The target is a CpXC domain-containing protein from Chloroflexota, or possibly one domain of it: MIRVTCFRCRRRFELDPVWVGVELQRQRSRGKSPRHFQAHCPACRAINKISVDEMRKDLEAVSEAIAAALAQQEGAEPAPDSPQPSTAS

The starting binder is a nanobody of 125 residues, numbered sequentially rather than by an antibody scheme: QVQLVESGGGSVQAGGSLRLSCAASGQVSSIGATGWFRQAPGKEREGVAALRWKYRITYYADSVKGRFTVSLDNAKNTVYLQMNSLKPEDTALYYCAALAIPYVITLDEEYYAYWGQGTQVTVSA

Here is the predicted structure of the unmutated complex.
């Protein structure tokens, strides 16, 4: 897991490396090269920027879970941001 | 505000199956994840399974992997916990809970703001 200390309120919280890894890969598939992940502090809502390089070890530790989640999504339901009246498959 | 209502609890013999439902209402668009927790008599409440609504990422405690499956019916705003190969050790009061931030760890009840009332699951030998 990825540990964060909020820069504003100093609350310690933990990020899910599988979710983060899926989100980063989705951004890369859209042509982006994110160097940071933005995370709201669960206590004060301040946005913390966490270096992708600093998360590399944690992301590698769950790389199979990330790949499985991405593969599931390739055959999955339409994106939640917009309705798709026709089949997306 | 999110309201959660569990259903589907009951009694079953060991080896049997049950499906729990967690129906969400209110500000459902604010839900990042749904988690299932359970508390057996005399024990601390523990995380069992969770699902993040975006990307449908699922998580399981080691004690239930391979036996339990969590899923989301987004049209009904309902998360299901399919429990197969039930054991007497699975006897507990089961709670669903909701969490707004989708990327924090999901089997830690401290992050969950909204809770259902609980539904009892009893597995006899």
């Amino acid at each position: 897991m990825i540990r964060v200390t909020c820069f504003r309120c100093r609350r310690r919280f933990e990020l899910d490396p599988v979710w983060v890894g899926v989100e980063l890969q989705r951004q890369r598939s859209r042509g982006k090269s994110p160097r940071h992940f933005q995370a709201h502090c669960p206590a004060c809502r301040a946005i913390n920027k966490i270096s992708v390089d600093e998360m590399r070890k944690d992301l590698e530790a769950v790389s199979e879970a990330i790949a499985a989640a991405l593969a599931q999504q390739e055959g999955a339901e339409p994106a939640p941001d917009s309705p798709q009246p026709s089949t997306a498959s | 505000q999110v309201q959660l209502v569990e259903s589907g609890g009951g009694s079953v013999q060991a080896g049997g199956s049950l499906r729990l439902s967690c129906a969400a209402s209110g500000q459902v668009s604010s839900i990042g994840a749904t988690g299932w927790f359970r508390q057996a008599p005399g024990k601390e409440r523990e995380g069992v399974a969770a699902l993040r609504w975006k990307y449908r990422i699922t998580y399981y405690a080691d004690s239930v992997k391979g036996r339990f499956t969590v899923s989301l019916d987004n049209a009904k705003n309902t998360v299901y916990l399919q429990m197969n190969s039930l054991k007497p050790e699975d006897t507990a009061l089961y709670y669903c809970a909701a969490l707004a931030i989708p990327y924090v760890i999901t089997l830690d009840e401290e992050y969950y703001a909204y809770w259902g009332q609980g539904t009892q699951v009893t597995v006899s030998a």

The site centers on a target strand running from R11 to L15, the acidic loop residue D16, and a helix bearing V18, W19 and V22, with M1 and P42 nearby. The binder's CDR2 loop meets D16 and the helix, while its CDR3 loop makes backbone hydrogen bonds to E14 and D16. All structures and binding outcomes here are computer predictions, not measurements. Swapped residues always belong to the binder, and the residues they touch belong to the target.

Binder R52 forms a salt bridge with target D16 and rests on W19, Y59 hydrogen-bonds to D16, and V104 grazes the strand. What happens with R52→L, Y59→N and V104→R?

The modelled interface deteriorates sharply, leaving no reliable pose to inspect. Removing polar partners of D16 may be responsible, though the new arginine could also contribute. The starting sequence remains the working design.

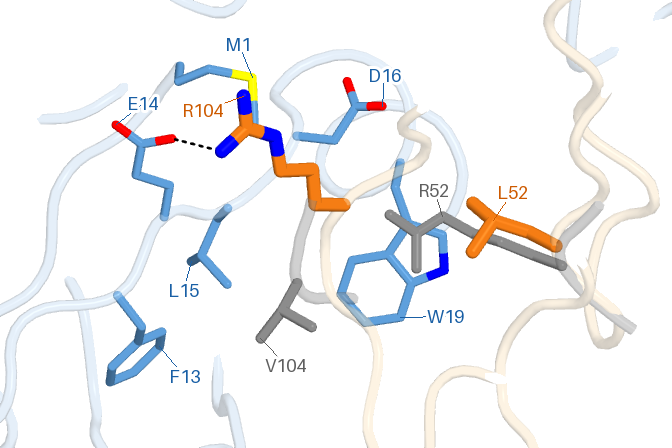
V104→R and R52→L near target E14, D16 and W19, with old side chains in gray, new ones in orange and target residues in blue. Only one of the repeated predictions is pictured each time, with dashes for its possible hydrogen bonds; the text goes by what most predictions agree on, which may be fewer bonds.

Binder I57 lies against target V18, W19 and V22, Y103 reaches L15, W19, F37, A39 and H40, and I105 touches M1 and E14. How does a variant with I57→T, Y103→G and I105→L fare?

It brings a large predicted gain and becomes the working design. The pose shifts: T57 hydrogen-bonds to D16, L105 touches M1 and D16, and the backbone bonds to E14 and D16 survive. Binder Y55 gains V18 and A69, although bonds to target E23 disappear. Together the swaps may let the loops settle better around D16.

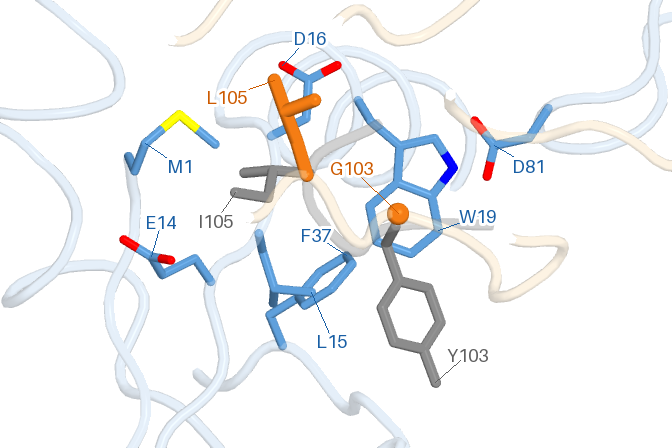
Y103→G and I105→L among target M1, E14, D16, W19 and F37.

Binder T57 and the backbone of G103 now bond to target D16, and L105 sits against it. What follows from T57→L, G103→D and L105→F?

The variant is predicted to be severely damaging, and it cannot be placed with confidence. Plausibly, D16 loses a hydroxyl partner while acquiring a repulsive acidic neighbor.

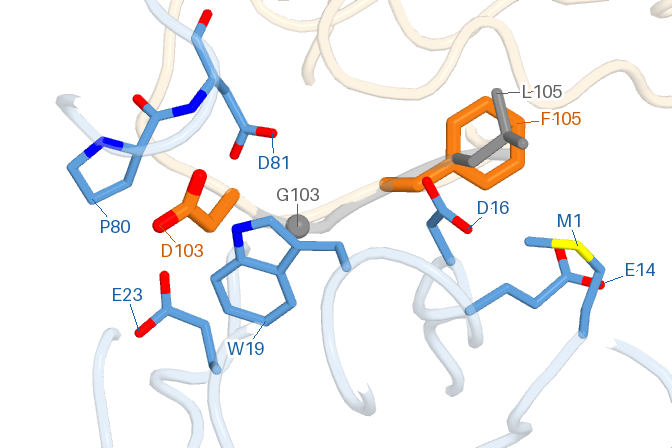
G103→D and L105→F, overlaid on the earlier pose, near target M1, D16 and W19.

Binder Y55 covers target V18, W19, V22, A69 and Q73, whereas P102 and V104 make only glancing contact. Where do Y55→D, P102→R and V104→I lead?

They lead to a large predicted loss, again without a dependable pose. A likely cause is the exchange of an aromatic ring for a short, charged side chain on a mostly hydrophobic surface.

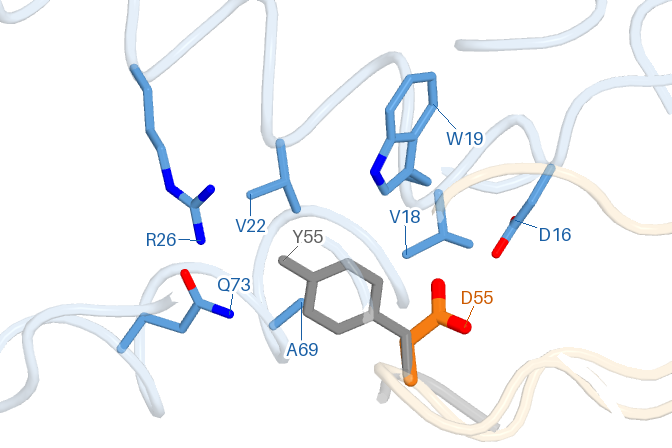
Y55→D, overlaid on the earlier pose, facing target V18, W19, V22 and A69.

In the working design, R52 leans on target D16 but forms its salt bridge with D81, and P102 skims W19. What about R52→S with P102→K?

The modelled interface improves, and both swaps are carried forward. S52 hydrogen-bonds to D16, while K102 lies against W19. A short hydroxyl side chain may fit beside the carboxylate better than arginine, and lysine's long chain suits an aromatic face, but the two effects cannot be separated.

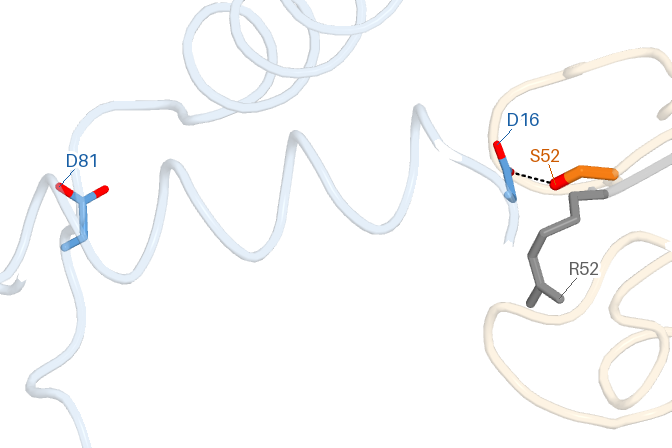
R52→S beside target D16 and D81.

Binder T58 hardly reaches target M1, while L105 contacts M1 and D16. Do T58→E and L105→I make a difference?

They are predicted to weaken binding. Both positions keep their contacts, though binder T57 loses touch with V18. Isoleucine's branching or the added negative charge might matter, but the contacts offer no clear explanation.

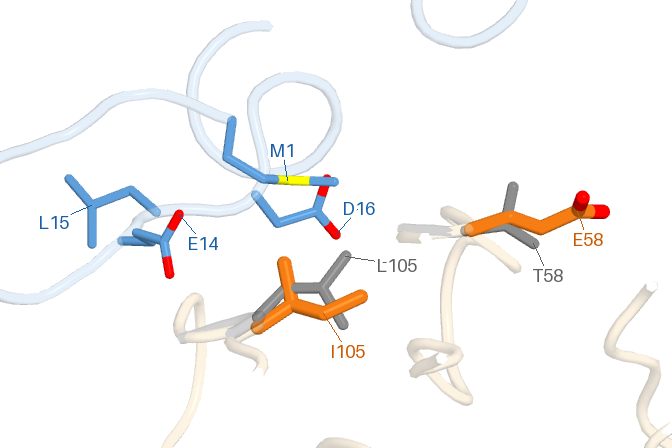
L105→I and T58→E near target M1, E14 and D16.

Binder G32 and A100 have no consistent partner, and D108 only brushes target R12. What comes of G32→Y, A100→L and D108→H?

The result is computed to be favorable, and all three swaps enter the working design. Y32 hydrogen-bonds to D16, H108 rests on R12 and bonds to E14, and L100 still has no steady contact. The new bonds to the target's acids probably outweigh the one that binder Y59 loses to E14.

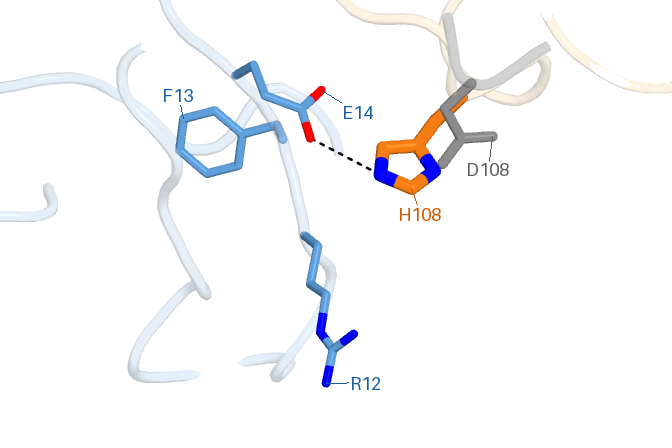
D108→H alongside target R12, F13 and E14.

Binder Y111 nestles among target R12, F13, P42 and A43 and bonds to the R12 backbone, H108 bonds to E14, and T58 grazes M1. How do T58→Q, H108→F and Y111→W compare?

They are predicted to be tolerated, with no clear change, so the working design stands. W111 preserves the tyrosine's contacts and adds R11, while F108 touches R12 and E14 without the hydrogen bond. Tryptophan seems able to stand in because it also combines a ring with a donor.

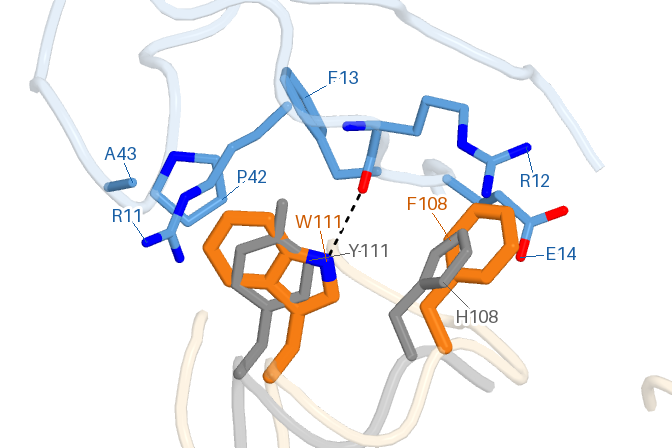
Y111→W and H108→F by target R12, F13, E14 and P42.

Binder G103 holds target D16 through its backbone alone, and T106 both touches and hydrogen-bonds to E14. What is the effect of G103→Y and T106→S?

The effect is a predicted loss. Y103 reaches L15, W19 and H40, but S106 keeps only the hydrogen bond, and binder Y111 loses A43. The ring may disturb how the loop sits, or threonine's methyl group may be missed. Added contacts do not guarantee a better fit.

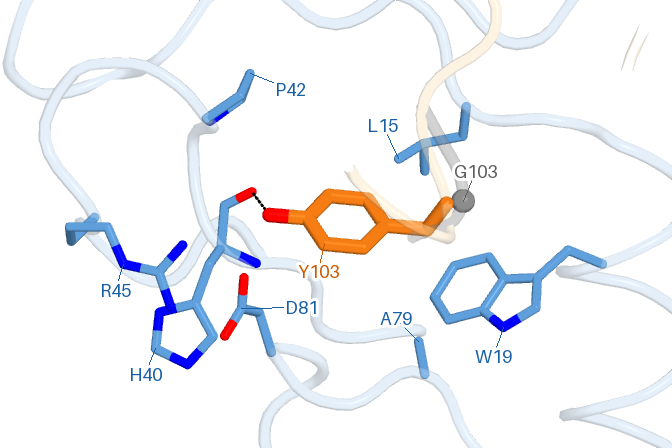
G103→Y near target L15, W19 and H40.

Binder Y55 lies on the target's helical surface, L105 against M1 and D16, and Y111 between the strand and P42. What if the swaps are Y55→F, L105→T and Y111→L?

Predicted binding weakens greatly. F55 retains the tyrosine's contacts, but T105 loses D16, and L111 keeps only P42. That pattern points toward the CDR3 swaps, without isolating either.

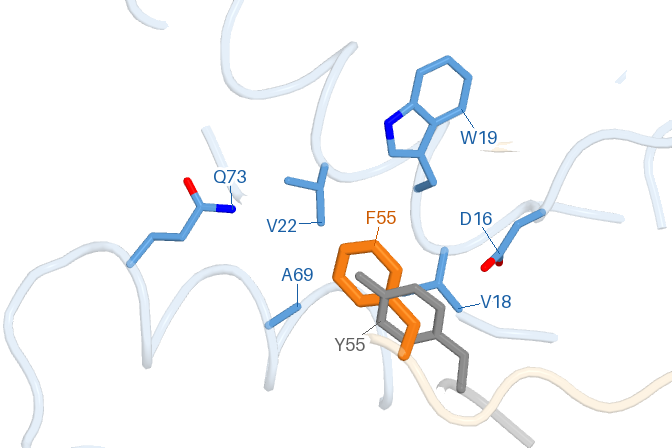
Y55→F against target V18, W19, V22 and A69.

Binder T57 bonds to target D16 and fits against D16, P17 and V18, Y59 covers M1 and E14, and T106 also engages E14. How does the interface respond to T57→N, Y59→L and T106→S?

The modelled interface deteriorates. N57 and S106 keep their hydrogen bonds, but N57 no longer nestles against D16 and P17, and both L59 and S106 lose packing against E14. Shape appears to matter alongside hydrogen bonding.

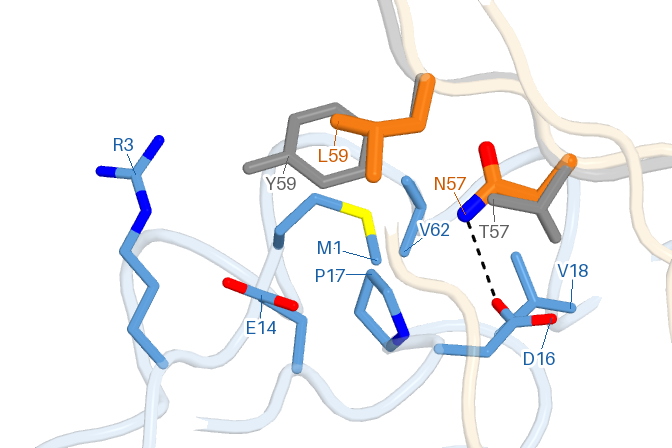
T57→N and Y59→L around target M1, E14, D16, P17 and V18.

Binder Y32 bonds to target D16 through its side chain, and G103 does so through its backbone. What do Y32→F and G103→L do?

Predicted binding is essentially unchanged, and the swaps are not adopted. F32 trades D16 for W19, while L103 keeps the backbone bond and touches W19 and F37. New hydrophobic contact may offset the lost hydrogen bond, and position 103 can evidently hold a side chain in this setting.

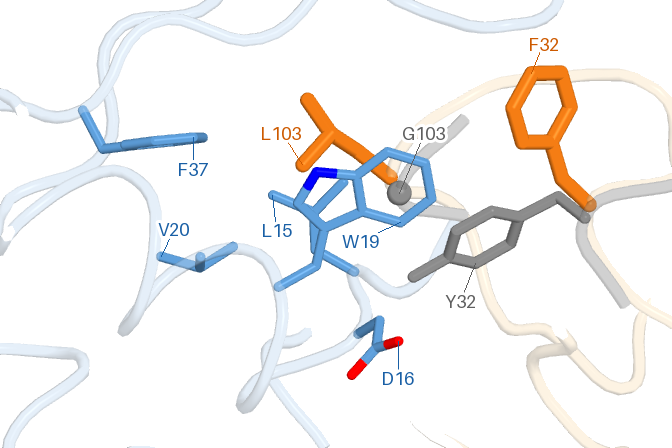
G103→L and Y32→F near target D16, W19 and F37.

The ring of binder Y59 covers target M1 and E14, and that of Y111 meets R12, F13, P42 and A43. How would Y59→K and Y111→Q fare?

The pair is computed to be unfavorable. The pose shifts, K59 retains only M1, Q111 retains only P42, and binder H108 loses its bond to E14. Flexible polar chains probably cannot replace the broad surfaces of the rings.

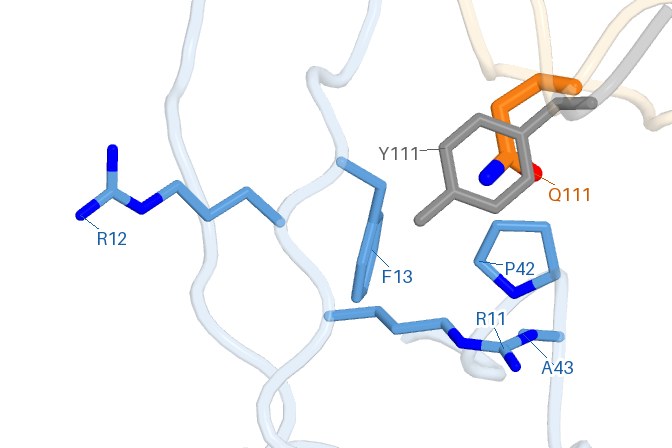
Y111→Q beside target R12, F13, P42 and A43.

Binder L100 has no lasting contact with the target, while V104 rests on P42. Does it matter if they undergo L100→D and V104→T?

It does, as the variant is predicted to be damaging. T104 only skims P42, D100 finds no partner, and binder H108 loses its bond to E14. A polar group may suit the proline less well, and the aspartate could alter the loop indirectly.

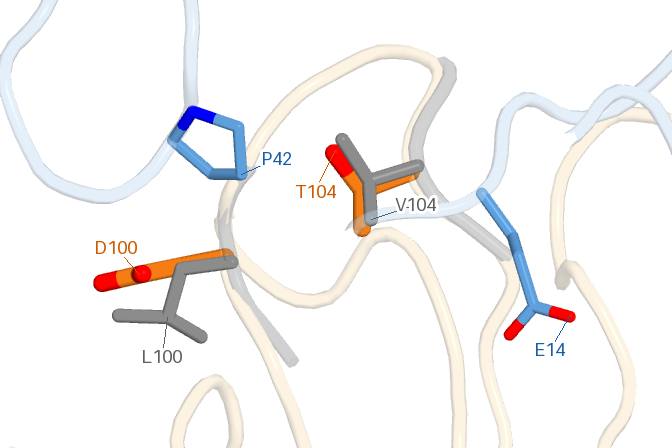
V104→T and L100→D with target E14 and P42, the old binder overlaid on the new pose.

Binder T57 and G103 bond to target D16, and K102 lies on W19. What happens when T57→I, K102→P and G103→Y restore the starting residues?

A large predicted loss follows. I57 touches V18 but gives up the D16 bond, and P102 scarcely reaches W19. Y103 regains L15, W19 and H40, which apparently cannot compensate.

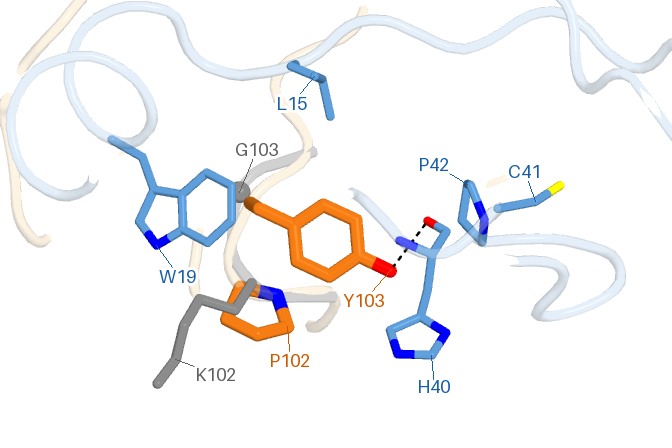
G103→Y and K102→P near target L15, W19 and H40.

Binder H108 and Y111 both engage the target strand around R12, while G103 pairs with the D16 backbone. Where do G103→S, H108→N and Y111→S leave the design?

The modelled interface deteriorates markedly. S103 keeps the backbone bond and touches W19, but neither N108 nor S111 holds a steady contact. These smaller side chains are probably too short to grip this end of the site.

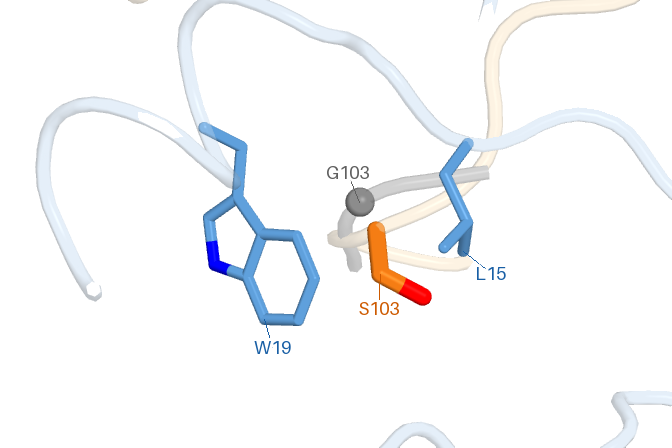
G103→S beside target L15 and W19.

Binder G103 and L105 make the backbone bonds to target D16 and E14, with the leucine also touching M1 and D16. What results from G103→Y and L105→F?

The combination is computed to be strongly unfavorable. The backbone bonds persist and Y103 adds L15, W19, A39 and H40, yet binder Y59 loses its packing on E14 and H108 its bond there. The rings may crowd the loop, although the contacts do not fully explain so large an effect.

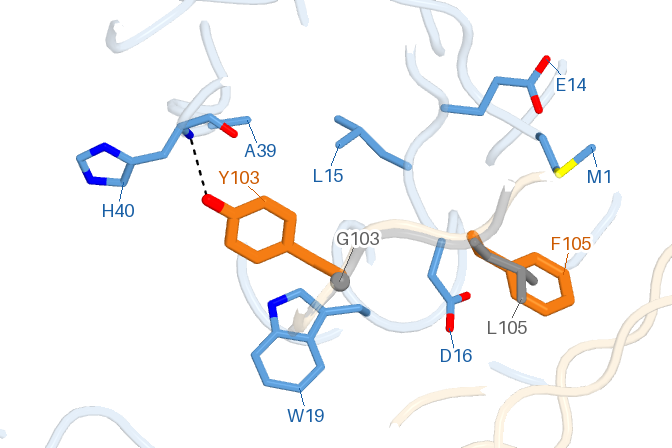
G103→Y and L105→F among target M1, E14, D16, W19 and H40.

Binder Y32 hydrogen-bonds to target D16, and Y111 bonds to the R12 backbone while resting on F13 and P42. What should we expect of Y32→K and Y111→M?

The swaps are predicted to weaken binding. Despite its positive charge, K32 forms no lasting contact with D16, and M111 touches only P42. Neither flexible chain seems to reproduce the placement of a tyrosine.

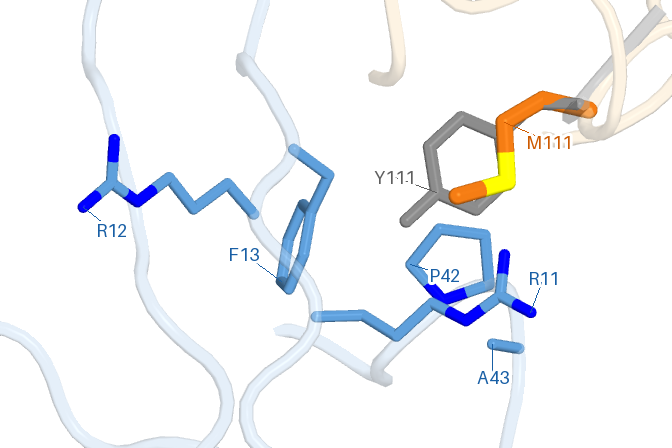
Y111→M near target R12, F13, P42 and A43.

Binder Y59 lies over target M1 and E14, G103 pairs with D16, and Y111 spans the strand and the P42 loop. How do Y59→H, G103→F and Y111→E turn out?

They produce a steep predicted loss. E111 forms a salt bridge with R11 but surrenders the tyrosine's contacts, H59 keeps only M1, and F103 adds W19 and Q84. The new charge pair is probably a poor exchange for the lost aromatic packing.

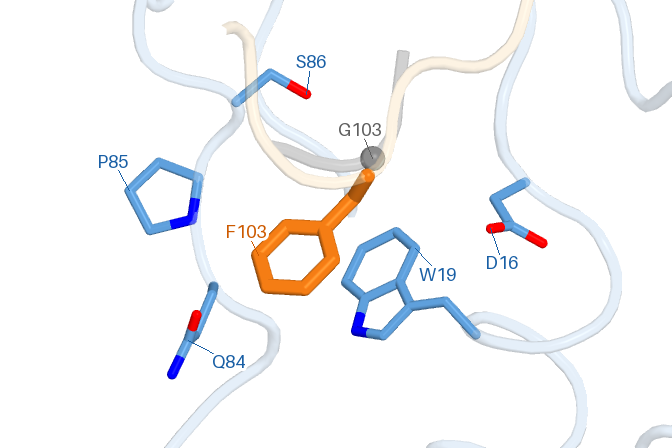
G103→F near target D16, W19 and Q84.

The best design overall carries G32→Y, R52→S, I57→T, A100→L, P102→K, Y103→G, I105→L and D108→H. It shows a large predicted gain over the start, and its interface is modelled with confidence.

Its sequence is: QVQLVESGGGSVQAGGSLRLSCAASGQVSSIYATGWFRQAPGKEREGVAALSWKYRTTYYADSVKGRFTVSLDNAKNTVYLQMNSLKPEDTALYYCAALLIKGVLTLHEEYYAYWGQGTQVTVSA

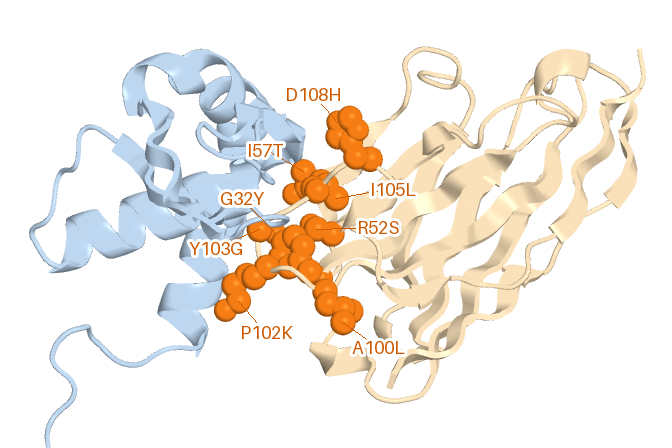
The whole complex, with the target in pale blue, the binder in pale orange and side chains that differ from the start as orange spheres.

Because the swaps came in groups, preferences at single positions are inferences. The predictions favor a binder that surrounds target D16 with hydroxyl groups, here from Y32, S52 and T57, and pairs its backbone at 103 and 105 with D16 and E14. Binder T106 and H108 add hydrogen bonds to E14, and E110 forms a salt bridge with R11. Phenylalanine at 32 or 108 is tolerated in the combinations tried.

Around that polar center, the predictions favor close packing: aromatic rings at binder 55 for the helical surface and at 59 for M1 and E14, lysine at 102 against W19, valine at 104 alongside I101 on P42, and leucine at 105. Position 111 does best with a ring that can donate a hydrogen bond, either tyrosine or tryptophan. Glycine suits 103, although leucine is tolerated alongside F32. The changes to avoid are those that repeatedly accompany predicted losses: a nonaromatic residue at 111, an aromatic one at 103, and replacement of T57, Y59 or L105.